What a Minibinder Needs to Fit a Putative Gamma-Glutamylcyclotransferase

The target is a putative gamma-glutamylcyclotransferase from Actinomycetota, or possibly one domain of it: MTAGLFVYGTLRFPAVLEVLLGRVPDLAPATATGWRVRALPGVVYPGLVADPESVAEGLLMTGLTAAERRLLDEYESDLYELVSLSLDDGRTAWAYAWKDATEPYDWDLARFTDHDLATYAEGCRLWRQAYDTT

The starting binder is: MLSEREKIIAAIYLLIFFKKDMGLGASDKQLKQALKIYLREVEKNPDGVPVKSLEEAEEIVEEEEDTLDEEELELIEEALEEYEEEQ

Every structure and outcome here is a computed prediction, untested by experiment.

1. Is a binder with aspartate 21 to serine and leucine 24 to tyrosine stronger, weaker or unchanged against the baseline, the best design so far? Weaker, by prediction. In the starting binder, Asp21 grazes the target, while loop residue Leu24 rests against target Tyr75 and Trp127. The mutant has no reliable placement on the target. A third aromatic ring may crowd that spot, but the loss of Asp21 could also matter.

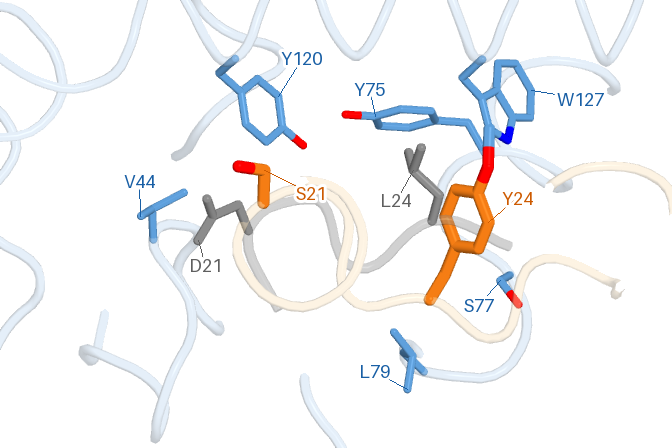
Leucine 24 to tyrosine and aspartate 21 to serine near target Tyr75, Tyr120 and Trp127, with old side chains gray, new ones orange and target residues blue. Only one of the repeated predictions is pictured each time, with dashes for its possible hydrogen bonds; some don't hold up in repeat predictions, and the text doesn't count them.

2. True or false: with glycine 23 to lysine and proline 50 to glutamate, the binder is predicted to bind less well than the baseline. True. Loop residue Gly23 hardly meets the target, whereas Lys23 forms a salt bridge with target Glu76 and a hydrogen bond to Thr10. On helix 3, Glu50 pairs with target Arg125 but sits near the like charge of Glu122, where Pro50 simply packed. Binder Met22 and Gly25 lose backbone hydrogen bonds, and Leu24 leaves target Tyr75. The new contacts apparently cannot repay a disturbed loop.

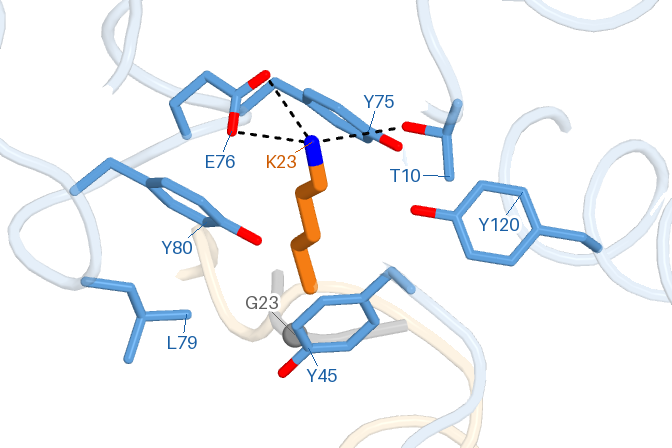
Glycine 23 to lysine, with target Thr10, Tyr45, Tyr75, Glu76 and Tyr80.

3. Is glutamine 33 to alanine harmful or helpful to the modelled complex? Neither, so the baseline stays. On helix 2, Gln33 lies against target Ala130 and Thr133. Alanine keeps only the first contact, while binder Gln30 gains a hydrogen bond to target Glu74. The long side chain seems dispensable.

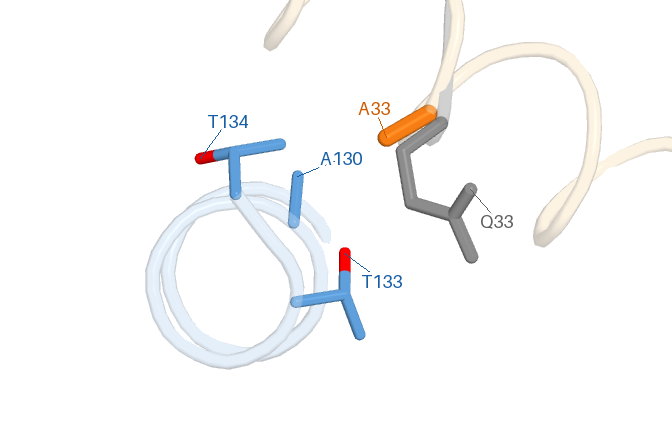
Glutamine 33 to alanine, with target Ala130, Thr133 and Thr134.

4. Where does glycine 23 to leucine belong: stronger binder, weaker binder or no change? Much weaker, by prediction. Gly23 only skims target Tyr45, Tyr75 and Ser77, yet with leucine no convincing complex forms. Both replacements tried here fare badly, suggesting that the loop needs glycine's small size or backbone freedom.

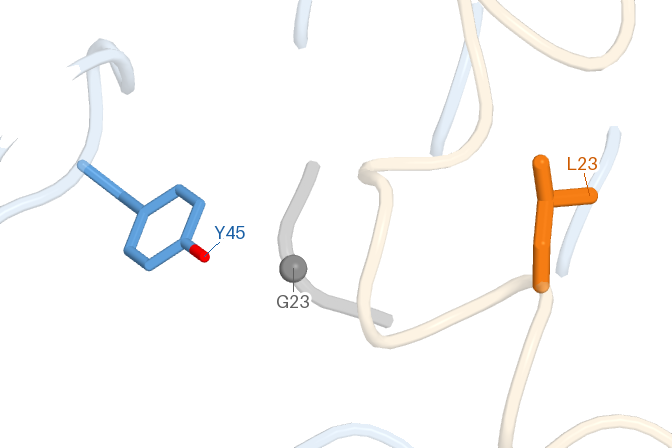
Glycine 23 to leucine near target Tyr45, with the mutant laid onto the earlier design's pose.

5. True or false: leucine 24 to valine with glutamine 30 to valine lowers predicted affinity. False; it rises, and this mutant becomes the baseline. Val24 keeps leucine's contacts with target Tyr75 and Trp127. On helix 2, Gln30 packed only against target Thr134, while Val30 adds Trp127, Ala130 and Tyr131. A compact nonpolar side chain plausibly suits this aromatic patch, although neither substitution is tried alone.

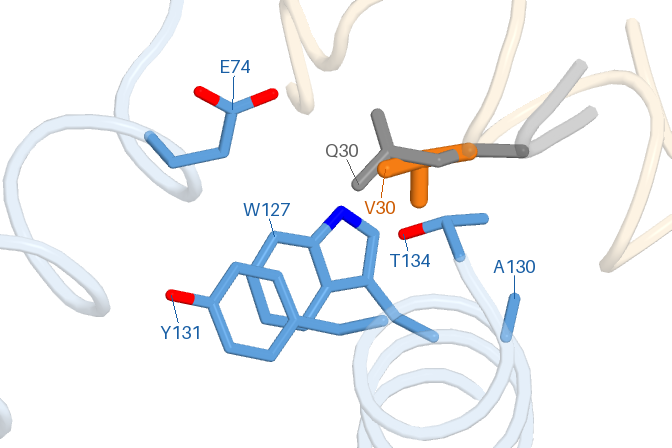
Glutamine 30 to valine, with target Trp127, Ala130, Tyr131 and Thr134.

6. Do phenylalanine 17 to tyrosine and glycine 25 to alanine harm or help the modelled complex? They harm it. On helix 1, Phe17 lies across target Thr119 and Gly123. Tyrosine keeps Gly123 but trades packing on Thr119 for a hydrogen bond to its backbone. Gly25 brushes target residues 74 to 77, whereas Ala25 makes no lasting contact. Poorer packing or a stiffer loop could be responsible.

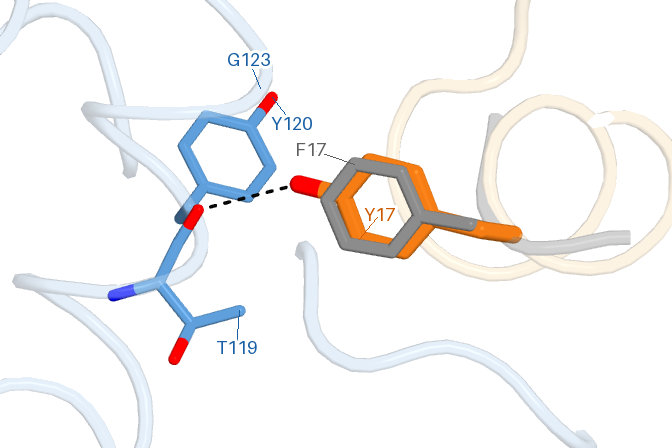
Phenylalanine 17 to tyrosine, with target Thr119, Tyr120 and Gly123.

7. Does isoleucine 37 to tyrosine give a stronger binder, a weaker one or no change? A far weaker one is predicted. Ile37, on helix 2, fits against Leu126, Gln129 and Ala130 of a target helix, and the mutant cannot be placed with confidence. The long, rigid ring probably does not fit between the helices.

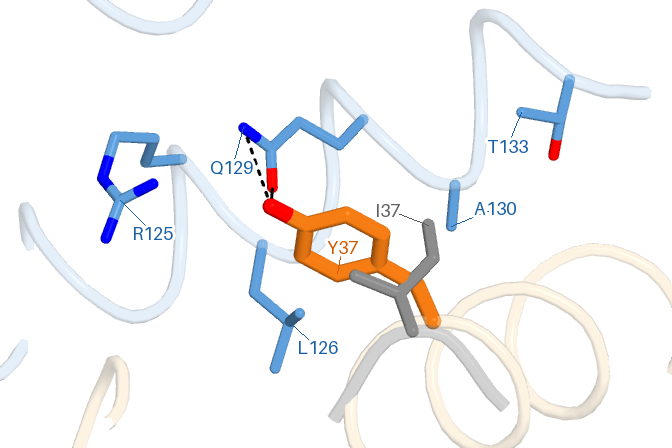
Isoleucine 37 to tyrosine, with target Leu126, Gln129 and Ala130.

8. True or false: with leucine 14 to serine and valine 51 to serine, predicted binding falls below the baseline. True, and by a wide margin. Leu14 on helix 1 and Val51 on helix 3 both lie at the fringe of target Leu126, and the mutant has no dependable pose. Such faint contacts hardly explain the loss; these nonpolar residues may also support the binder's own fold.

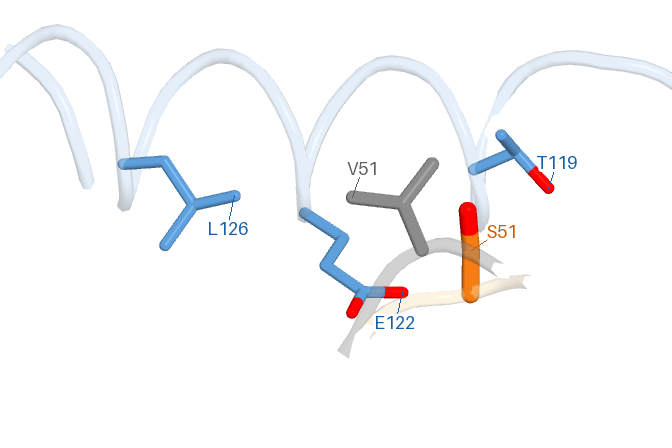
Valine 51 to serine, with target Thr119, Glu122 and Leu126.

9. Are lysine 29 to arginine and valine 30 to isoleucine harmful or helpful? Roughly neutral in the prediction, so neither is kept. Arg29 touches target Thr134 as lysine does. Ile30 holds on to target Trp127 and reaches Glu74, but gives up Ala130, Tyr131 and Thr134. Both substitutions preserve the side chain's character, which may be enough here.

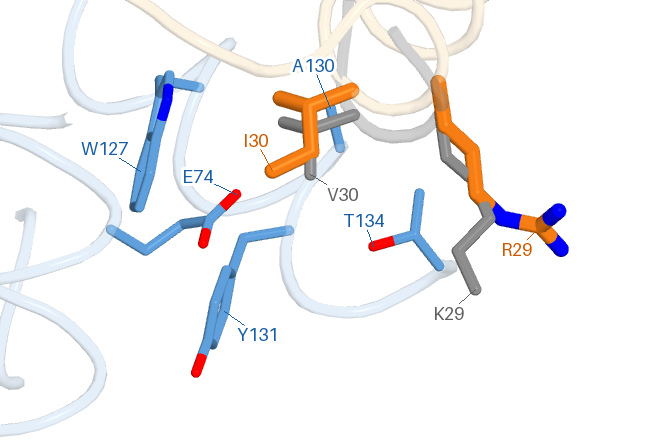
Valine 30 to isoleucine and lysine 29 to arginine, with target Glu74, Trp127, Ala130, Tyr131 and Thr134.

10. Stronger, weaker or unchanged: which describes the binder with tyrosine 38 to tryptophan? Predicted binding is about unchanged, and Tyr38 stays. From helix 2, tyrosine just reaches target Leu126, while tryptophan packs against it. The larger ring is tolerated without clear benefit.

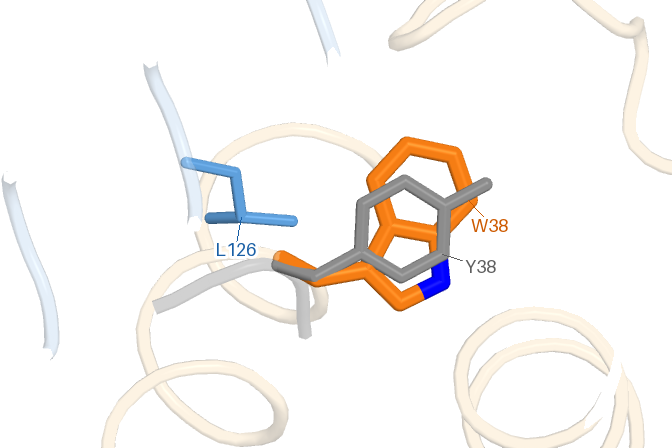
Tyrosine 38 to tryptophan, with target Leu126.

11. True or false: proline 50 to leucine weakens predicted binding. False; it strengthens it, and Leu50 joins the baseline. Pro50 meets only target Glu122, whereas leucine also reaches Leu126. Binder Lys20 gains a hydrogen bond to the backbone of target Gly42 as well. Leucine likely helps by covering nonpolar surface, without the charge that glutamate brought beside Glu122.

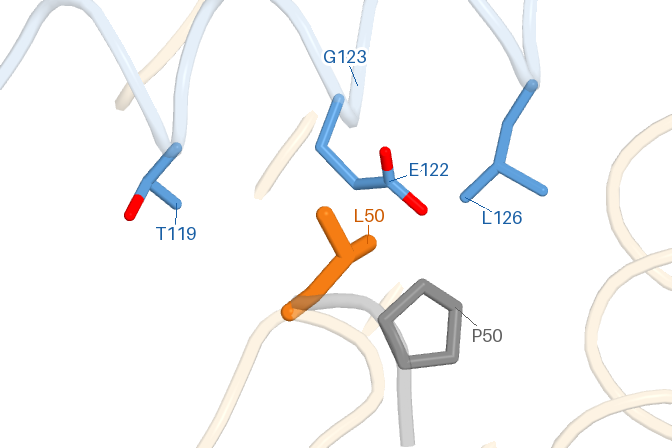
Proline 50 to leucine, with target Glu122 and Leu126 and the old binder laid onto the new pose.

12. Is leucine 14 to glutamate harmful or helpful to the modelled complex? Very harmful. Leu14 has only a glancing contact with target Leu126, yet this substitution alone leaves no credible pose. As with the earlier serine, a polar group probably sits badly where the binder's core meets the interface.

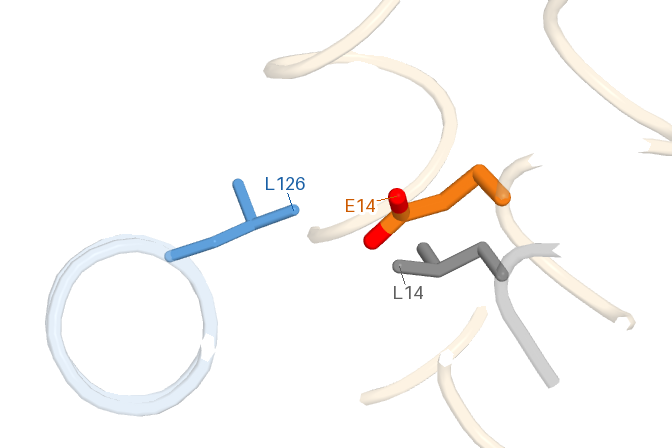
Leucine 14 to glutamate, with target Leu126.

13. Would you sort phenylalanine 17 to isoleucine as stronger, weaker or no change? Weaker, the prediction says. Ile17 retains target Thr119 but loses Gly123. Binder Phe18 picks up target Gly123 and Leu126, and Asp21 meets target Val44, but binder Lys19 and Lys20 lose hydrogen bonds to target Tyr45 and Gly42. A flat ring seems to cover the surface at Gly123, which has no side chain, better than a branched group does.

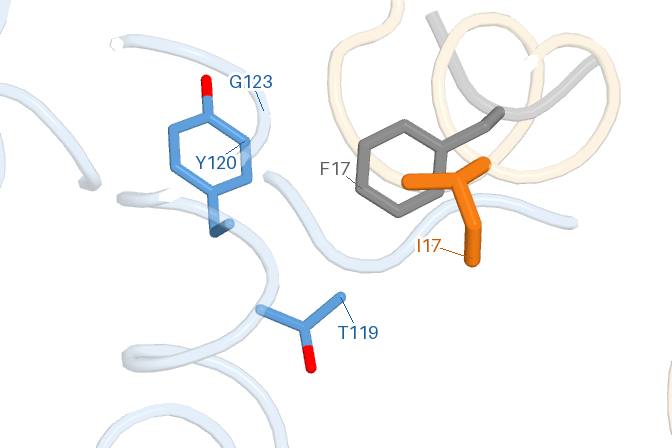
Phenylalanine 17 to isoleucine, with target Thr119, Tyr120 and Gly123.

14. True or false: with tyrosine 13 to arginine, the binder is expected to bind less well than the baseline. False; predicted binding improves, and Arg13 is carried forward. Neither side chain at this helix 1 position touches the target consistently. Elsewhere, binder Leu14 and Phe18 settle onto target Leu126 and Val49 onto Glu122, while Lys20 loses its bond to target Gly42. The benefit appears indirect, and the contacts do not reveal its cause.

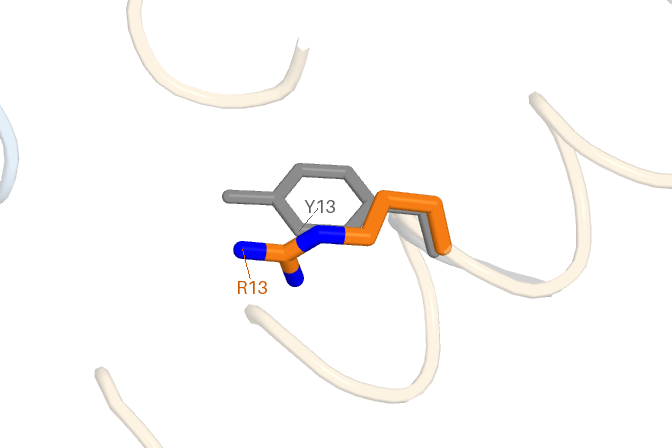
Tyrosine 13 to arginine, with no target residue near enough to draw.

15. Do glycine 25 to isoleucine and tyrosine 38 to phenylalanine harm or help the modelled complex? They harm it greatly. Gly25 makes a backbone-to-backbone hydrogen bond with target Tyr75, whereas Ile25 merely grazes Ser77 and Leu79. Binder Val30 also loses target Trp127. Phe38 packs against target Leu126 just as tyrosine does, so suspicion falls on the loop, though the substitutions are not separated.

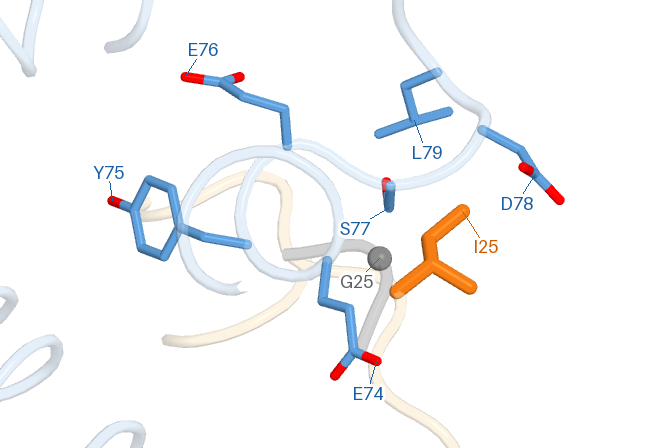
Glycine 25 to isoleucine, with target residues Glu74 through Leu79.

16. Stronger, weaker or no change: where do isoleucine 37 to threonine and tyrosine 38 to phenylalanine fall together? Far weaker, by prediction. Ile37 covers target Leu126, Gln129 and Ala130, with Tyr38 also on Leu126, but the mutant finds no trustworthy pose. Threonine may be too small and polar for this patch. However, Phe38 appears in both this mutant and the previous one, so it may share the blame.

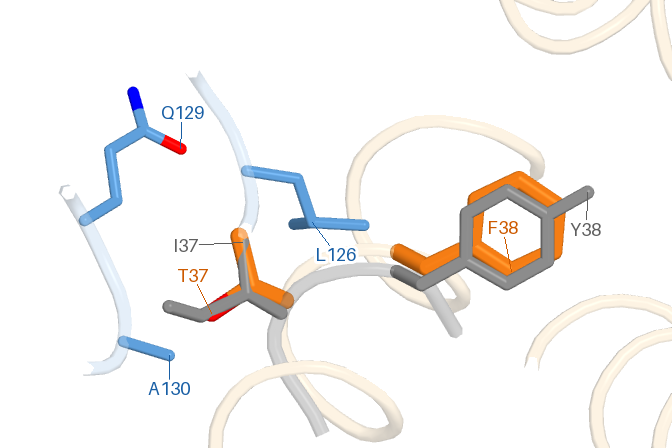
Isoleucine 37 to threonine and tyrosine 38 to phenylalanine, with target Leu126, Gln129 and Ala130.

17. True or false: phenylalanine 18 to glutamine lowers predicted affinity. True, and sharply. On helix 1, Phe18 packs against target Leu126 and Trp127, while glutamine makes no stable contact. Binder Leu50 loses target Leu126 and Ser53 loses Thr119, although Lys20 gains a backbone hydrogen bond with target Val44. The ring seems to anchor more of the interface than it touches.

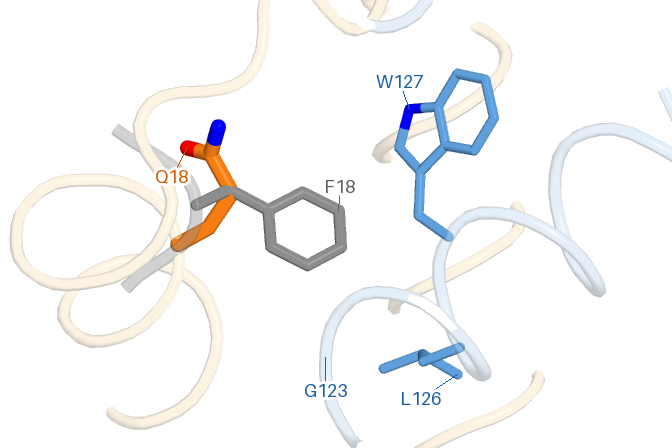
Phenylalanine 18 to glutamine, with target Gly123, Leu126 and Trp127.

The best design overall is mutant 14, which carries tyrosine 13 to arginine, leucine 24 to valine, glutamine 30 to valine and proline 50 to leucine. It is predicted to bind far better than the starting binder, with a confidently modelled interface.

Its sequence is: MLSEREKIIAAIRLLIFFKKDMGVGASDKVLKQALKIYLREVEKNPDGVLVKSLEEAEEIVEEEEDTLDEEELELIEEALEEYEEEQ

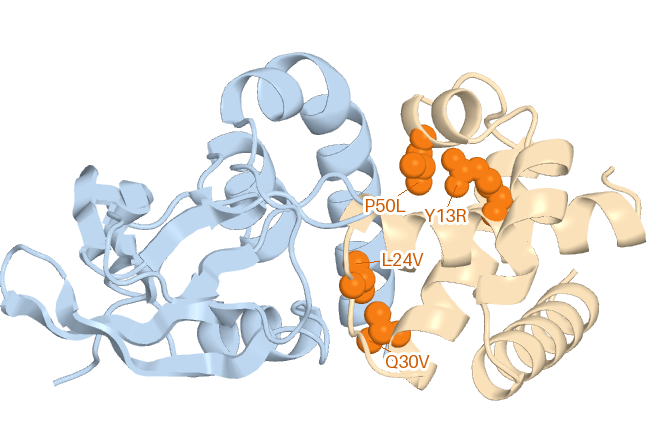
The whole final complex, with the target pale blue, the binder pale orange and the side chains that differ from the start as orange spheres.

The predictions favor nonpolar coverage of the target helix around Leu126 and Trp127. Binder Leu14, Phe18, Ile37, Tyr38 and Leu50 surround target Leu126, while Phe18, Val24 and Val30 meet Trp127. The preferred side chains are phenylalanine at 17 and 18, leucine at 14 and 50, isoleucine at 37, compact nonpolar groups at 24 and 30, and tyrosine or tryptophan at 38. Arginine at 13 is favored without a direct contact, and position 33 tolerates alanine.

They also favor a binder loop with glycine at 23 and 25, whose backbone bonds to target Ser77 and Tyr75. Beside it, binder Met22 packs against target Tyr120 and bonds to it through the backbone, and farther off binder Glu41 forms a salt bridge with target Arg125, though neither is varied here. By these predictions, the things to avoid are side chains on those glycines, polar residues at 14 or 18, a large ring at 37, and new salt bridges that come at the expense of the loop's backbone bonds.